# Reading a minibinder interface through its mutations

The target was an RNA-binding S4 domain-containing protein from Lysinibacillus, possibly a single domain of it. The site lay along its N-terminal helices, where hydrophobic side chains mingle with polar and acidic ones.

Target sequence: MFLKPEEQLEIIQKGVDKIVNEGEMLAKFDHSSKKQIPDNIPSMLIEIGKESVLDIIPSLIAKNYIKSKSEFMRLIKQNDVSLNGGKLTVDDTDKILMNEEVLQIGKKRFIRFIK

Starting binder: SLAARLSALRSAALSLMATIRGRRDRIRRKRRNGEKVPHSEVRMVMMLIPTLQSRLRRAKRTLRAMNQ

Computed backbone of the complex, before any changes:
């Protein structure tokens, strides 16, 4: 006789609880050298053909994440801009953004990219 | 039907669990081998967890409705 539906869902619940615990440990090891990412971050659509870090600056300004290109470049030089937890440098402005990558500007500004 | 909805939600939860476990194992293997793991790869696993929890919550709600 197969498990009853409630018993099946309890088995699945136990598996989910284990996944949550293991995911937190994965994030802690990754986070030991990187800043924590909030659960609810805004998304930005990446236009085909304008997919580099440099290409998104006008959109960042339009959405009030930065005041100007000069501010963004200064923040990069100050090591205040990260992509997927890795600090950007001035040599990275030609880097092509990938789907689901997260840009962090300063301490509290996060943007997830969608292609 | 409620039964069809429960079956679909349960299947989606199982599929998400398999996906999350597979991605976790890839991350663990890369770390063990000294390979770089992009933060986005870890974050992708973390982003799927709320979806999995939602599917399970909905499945439990559907089952409760069927048992009324």

The 68-residue binder laid two helices against target Leu9, Ile12, Val16, Ile19 and Leu26, with polar contacts to target Gln8, Gln13, Glu22 and Asp30. All structures and binding outcomes here were predicted, and none was measured. Each variant mutated the running best, initially the starting binder, and was compared with it.

## p.His39Tyr

Binder His39, in helix 2, only grazed target Asn84. With tyrosine there, predicted affinity was essentially unchanged, and the starting binder was kept. The larger ring found no lasting partner.

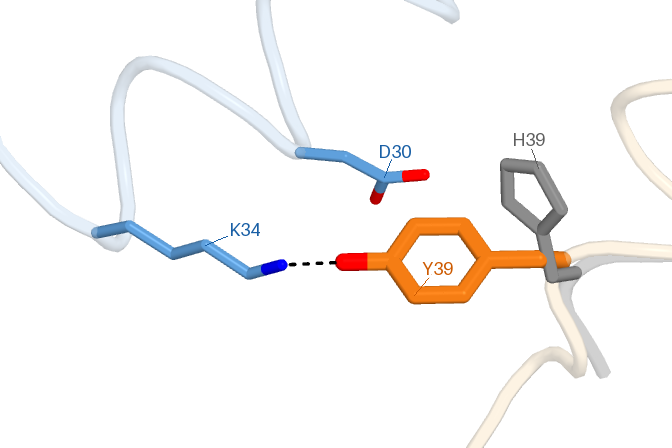
p.His39Tyr near target Asp30 and Lys34, with the old binder superposed on the new pose and, as in all close-ups, the old side chain gray, the new orange and the target blue. Each close-up shows one of several predicted models, with close polar atoms joined by dashes; only those that persist from model to model count as bonds in the text.

## p.Lys60His

Binder Lys60, in helix 2, hydrogen-bonded to target Gln13. The variant was predicted to bind worse and was dropped. It could not be placed reliably on the target; perhaps histidine lacked the reach of lysine.

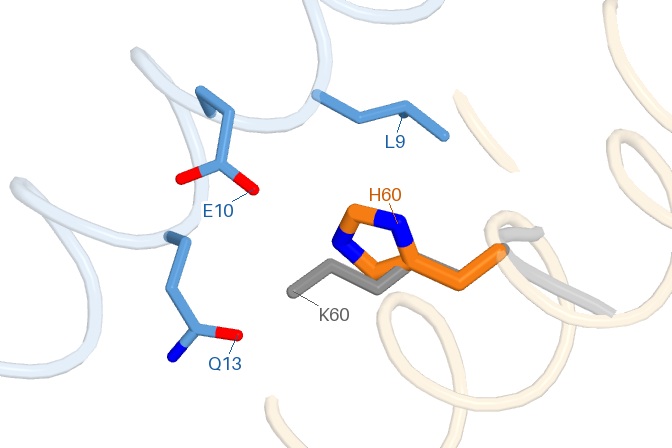
p.Lys60His overlaid on the earlier pose, near target Leu9, Glu10 and Gln13.

## p.His39Tyr/p.Arg43Trp/p.Lys60Leu

In helix 2, binder His39 and Arg43 brushed target Asn84 and Glu101, respectively, while Lys60 bonded to target Gln13. Predicted affinity fell, and no dependable arrangement emerged. Leucine cannot replace lysine's hydrogen bond, but the loss could not be assigned to one mutation.

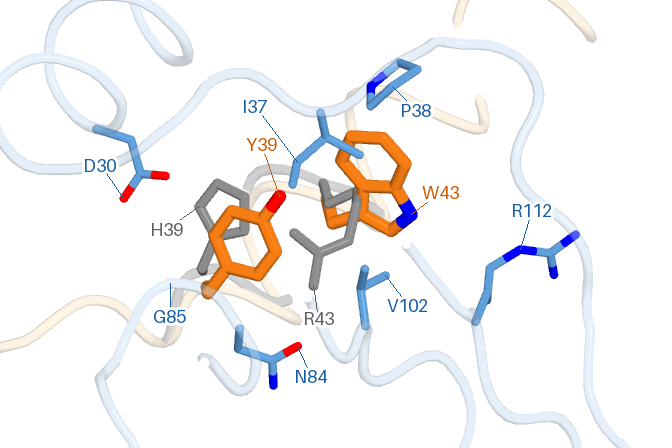
p.His39Tyr and p.Arg43Trp overlaid on the earlier pose, near target Asp30, Asn84 and Gly85.

## p.Pro38Lys/p.His39Tyr/p.Pro50Lys

Binder Pro38, in the connecting loop, and Pro50, in helix 2, had no stable target contacts, and His39 only grazed target Asn84. Together, the mutations were predicted to stabilize the complex greatly, and this variant became the running best.

Binder Tyr39 now nestled against target Leu83, Gly86, Leu88, Asp92 and Glu101, hydrogen-bonding to Glu101 and pairing backbones with Lys87. Binder Lys38 skimmed target Gly86 and Lys87, and Lys50 lay against target Met98. Binder Arg43 reached target Lys95, while Arg31 lost its salt bridge to target Asp30. Since tyrosine alone had done nothing, replacing one or both prolines may have freed the backbone to present it to this second patch.

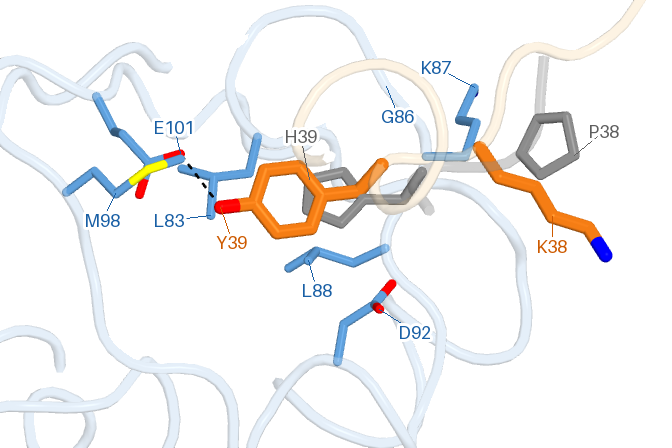
p.His39Tyr and p.Pro38Lys near target Leu83, Lys87, Leu88 and Glu101, with the old binder superposed on the new pose.

## p.Arg24Phe/p.Val45Met/p.Met46Lys

Binder Arg24, in helix 1, formed a salt bridge with target Glu22 and leaned on Leu26. In helix 2, Val45 touched target Leu26, and Met46 touched target Gly23. The model judged this variant less likely to bind.

Binder Phe24 spread from target Ile19 to Leu26 and Met45 added target Gly23, but Lys46 made little contact. Binder Ile27 left target Leu26, and backbone bonds to target Gly85 and Lys87 vanished. Added bulk may have crowded neighboring contacts.

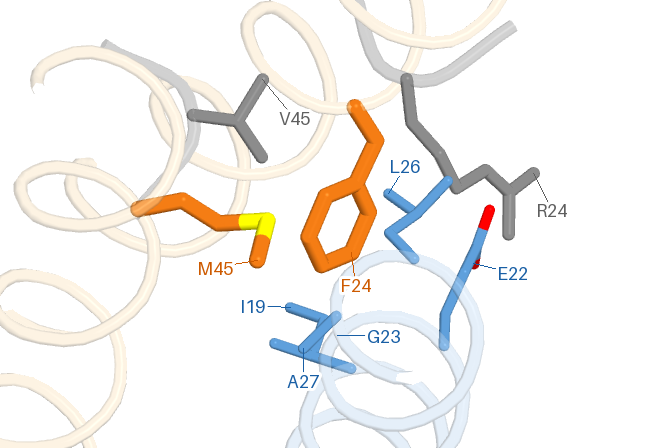
p.Arg24Phe and p.Val45Met beside target Ile19, Glu22, Gly23 and Leu26.

## p.Arg10Ile/p.Lys36Glu/p.Tyr39His

Binder Arg10, in helix 1, hydrogen-bonded to target Gln8; loop residue Lys36 bonded to target Asn79 and rested on Lys87; Tyr39 occupied the second patch. Predicted affinity fell sharply.

Binder Ile10 covered target Gln8, Leu9 and Ile12, Glu36 nearly disengaged, and His39 kept much of the packing but lost its bonds to target Lys87 and Glu101. Each position gave up hydrogen bonding, so the cost may have been shared.

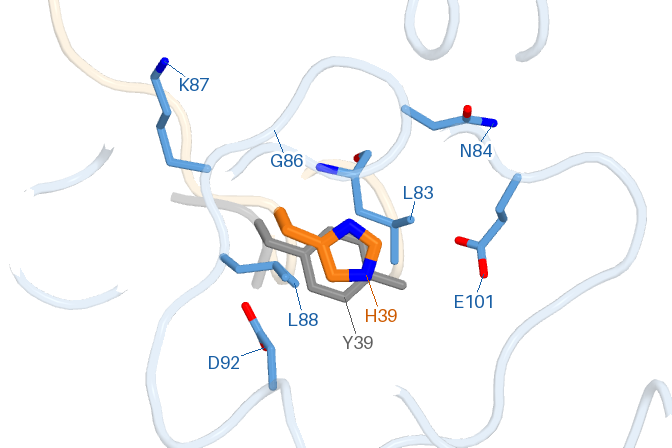
p.Tyr39His among target Leu83, Gly86, Leu88, Asp92 and Glu101.

## p.Leu6Phe/p.Tyr39Leu/p.Arg43Lys

Binder Leu6, in helix 1, contacted target Pro5 and Leu9. Tyr39 filled the second patch, and Arg43 lay along target Lys95 while bonding to the Ile96 backbone. This combination was predicted to bind far worse.

Binder Phe6 kept the same partners, but Leu39 retained only target Leu83, Lys43 lost its hold, and the loop released target Lys87. Hydrophobicity and positive charge alone seemed poor substitutes for the shapes and bonding groups of tyrosine and arginine.

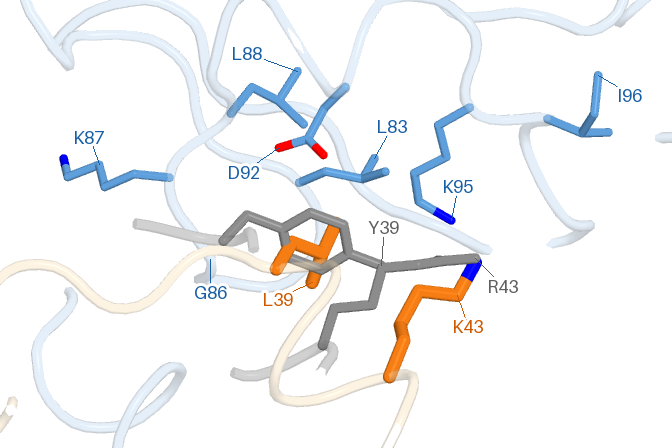
p.Tyr39Leu and p.Arg43Lys near target Leu83, Leu88, Lys95 and Ile96.

## p.Tyr39Lys

Binder Tyr39 packed between target Leu83 and Leu88 and bonded to Glu101. Lysine here was predicted to destabilize the complex severely. The binder shifted, Lys39 found no steady partner, and binder Arg31 and Lys36 lost their bonds to target Gly85 and Asn79. This single mutation suggested that the ring anchored the surrounding contacts.

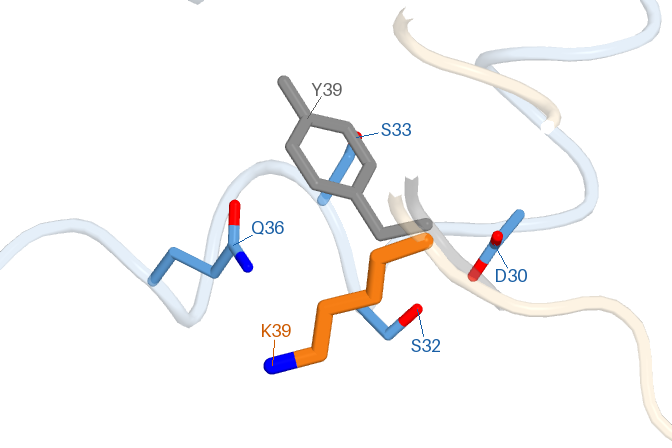
p.Tyr39Lys near target Asp30, Ser32, Ser33 and Gln36, with the old binder superposed on the new pose.

## p.Arg43Trp

Binder Arg43 contacted target Lys95 and the Ile96 backbone. With tryptophan, predicted affinity dropped steeply and the binder's placement became uncertain. A rigid indole probably could not reproduce the reach and bonding geometry of arginine.

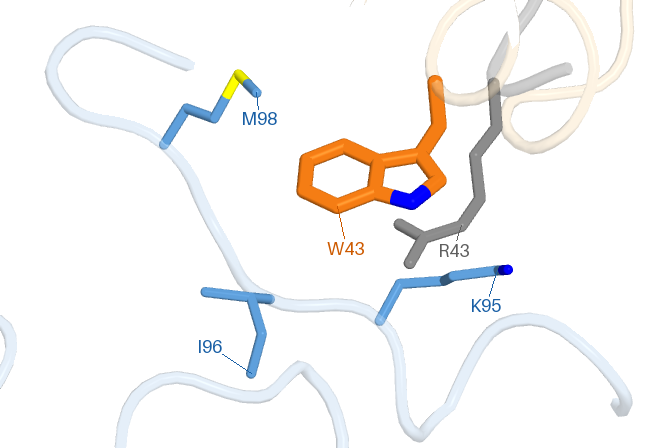
p.Arg43Trp beside target Lys95, Ile96 and Met98.

## p.Lys60Ala

Binder Lys60 both packed against and hydrogen-bonded to target Gln13. By the model, the alanine variant was much less likely to bind. Its methyl group merely brushed target Leu9. Together with the histidine and leucine variants, this suggested a need for a long side chain with a polar tip.

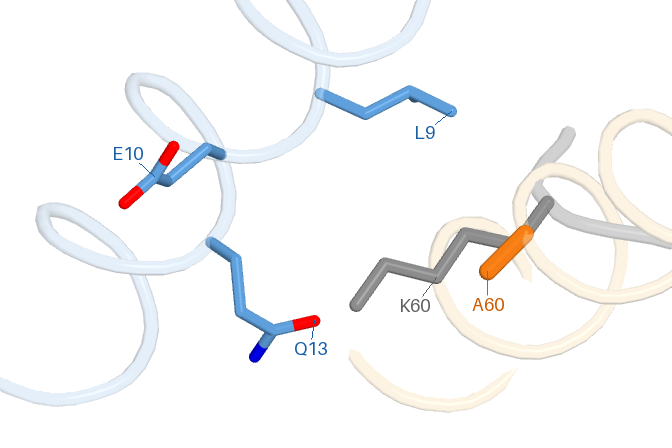
p.Lys60Ala near target Leu9, Glu10 and Gln13.

## p.Leu2Val/p.Arg31Lys/p.Tyr39His

In helix 1, binder Leu2 had no steady partner, whereas Arg31 bonded to the backbones of target Leu26 and Gly85 and touched Phe29. Tyr39 sat in the second patch. The variant was predicted to bind much worse, and no trustworthy complex was obtained. Lysine may have failed to bridge both backbones, although the simultaneous loss of tyrosine could also explain the result.

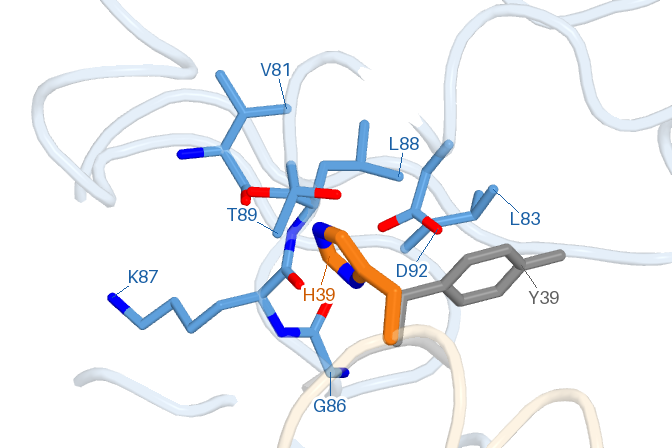
p.Tyr39His overlaid on the earlier pose, near target Leu83, Lys87, Leu88 and Asp92.

## p.Leu56Arg

Binder Leu56, in helix 2, rested on target Ile12, Gln13 and Val16. Arginine was predicted to destabilize the complex strongly. It kept those partners and added a salt bridge to target Asp17, but binder Lys60 and Asn67 lost their hydrogen bonds to target Gln13 and Glu6. The new ion pair apparently could not repay those losses and the cost of placing charge beside a hydrophobic surface.

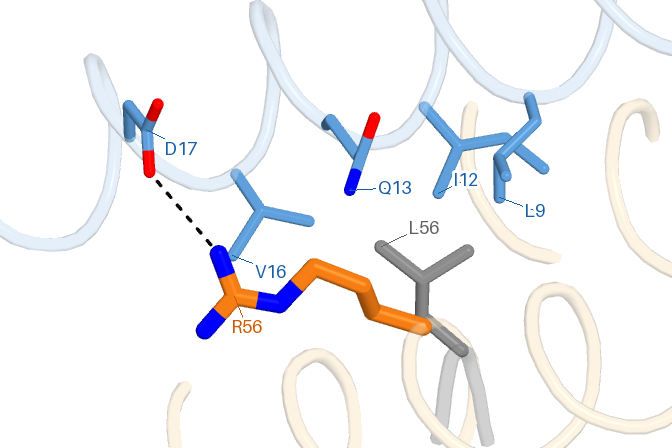
p.Leu56Arg beside target Ile12, Gln13, Val16 and Asp17.

## p.Val37Asn/p.Lys50Glu/p.Leu56Lys

Binder Val37, in the loop, paired backbones with target Lys87; Lys50 touched target Met98; Leu56 covered target Ile12, Gln13 and Val16. Predicted affinity fell.

All three replacements kept their partners, and a few packing contacts appeared elsewhere, yet the bonds to target Gln13 and Glu6 disappeared again. The parallel with arginine suggested that position 56 tolerated positive charge poorly, though this variant did not isolate it.

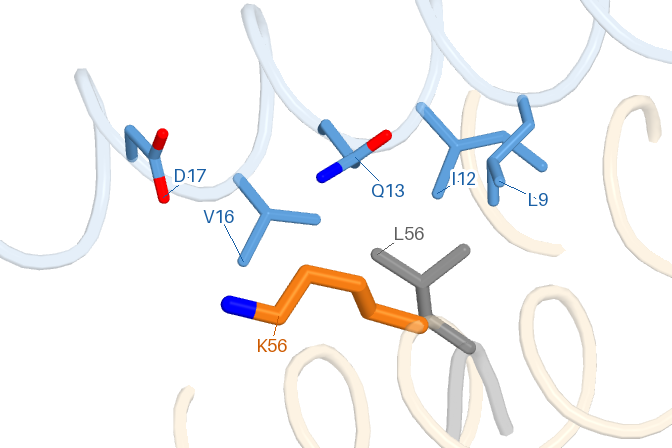
p.Leu56Lys beside target Ile12, Gln13, Val16 and Asp17.

## p.Arg10Met/p.Arg21Glu/p.Tyr39Lys

In helix 1, binder Arg10 bonded to target Gln8 and Arg21 lay on target Ile19, while Tyr39 held the second patch. The model made binding far less likely.

Binder Met10 packed without the hydrogen bond, and Glu21 still touched target Ile19. The binder moved, leaving Lys39 near the like charge of target Lys34. Lysine at position 39 had already caused a large predicted loss alone, so the other mutations were hard to judge.

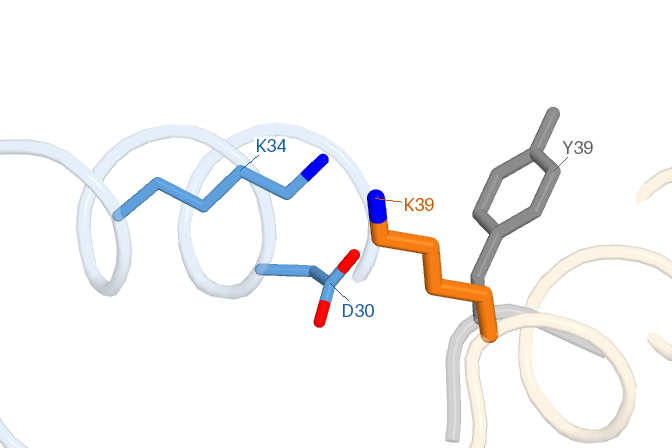
p.Tyr39Lys near target Asp30 and Lys34, with the old binder superposed on the new pose.

## p.Arg24Lys/p.Gly34Glu/p.Met47Pro

Binder Arg24 contacted target Glu22 and Leu26. Gly34, in the loop, and Met47, in helix 2, only skimmed target Lys34 and Met98, respectively. Predicted affinity plunged, and the docking was unreliable. Proline can kink a helix and replacing glycine can strain a turn, so the damage may have lain in the binder's fold.

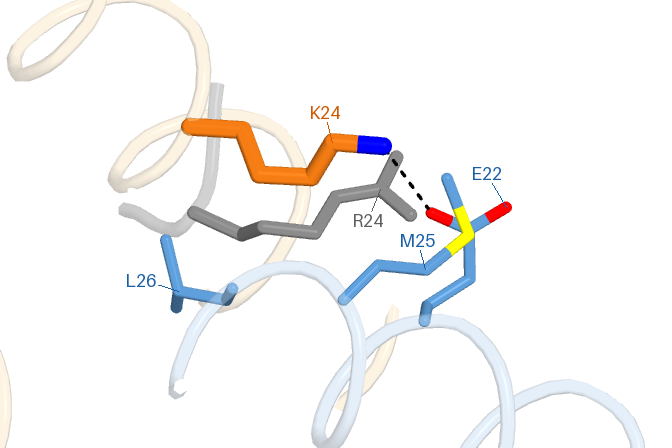
p.Arg24Lys near target Glu22, Met25 and Leu26.

## p.Arg24Ile

Binder Arg24 paired with target Glu22 and packed on Leu26. The isoleucine variant was predicted to bind better and became the running best.

Ile24 touched only target Leu26; the salt bridge was gone, as was binder Asn67's bond to target Glu6. Contacts alone did not explain the gain. A compact hydrophobic residue may have suited Leu26 better than a flexible charged one. The earlier phenylalanine and lysine came with other mutations and offered no clean comparison.

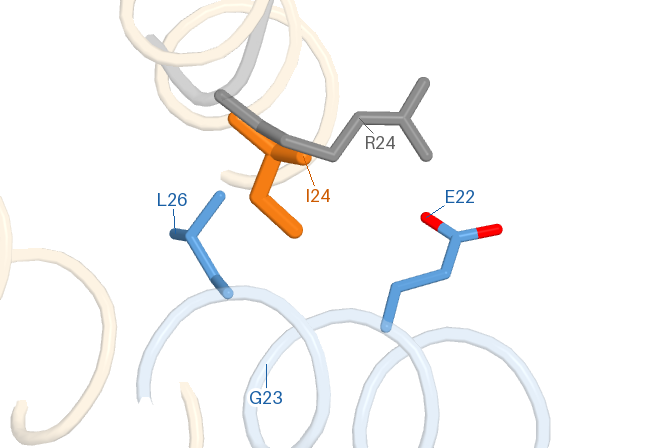
p.Arg24Ile beside target Glu22, Gly23 and Leu26.

## The resulting design

The overall best carried p.Arg24Ile/p.Pro38Lys/p.His39Tyr/p.Pro50Lys. It was predicted to bind far better than the starting binder, with a confidently modelled interface.

Final binder: SLAARLSALRSAALSLMATIRGRIDRIRRKRRNGEKVKYSEVRMVMMLIKTLQSRLRRAKRTLRAMNQ

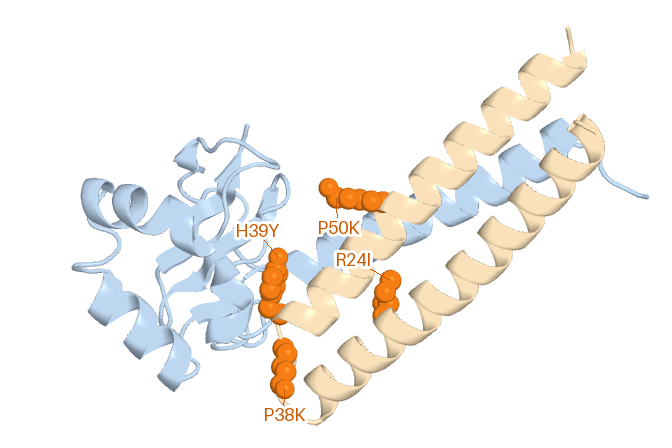
The final complex, with the target pale blue, the binder pale orange and side chains differing from the start as orange spheres.

## What the predictions favored for this target

Along the target helices, the predictions favored hydrophobic packing, notably binder Leu56 on target Val16 and Ile24 on target Leu26. Binder Leu14, Met17, Ile20, Ile49, Leu52 and Leu63 completed this face but were never varied. Beside it, a long polar Lys60 was favored for reaching target Gln13.

At the second patch, the predictions favored Tyr39, whose ring packed on target Leu83 and Leu88 while it bonded to Glu101, and Arg43, which reached the target Ile96 backbone. Tyrosine helped only once lysines replaced binder Pro38 and Pro50. Binder Arg31 and Lys36 added hydrogen bonds, though neither was tested alone.

The predictions disfavored replacing Tyr39, shortening Lys60, putting tryptophan at 43 or positive charge at 56 and, less certainly, having proline in helix 2. Salt bridges were an unreliable guide: predicted affinity fell when one was gained at position 56 and rose when one was lost at position 24.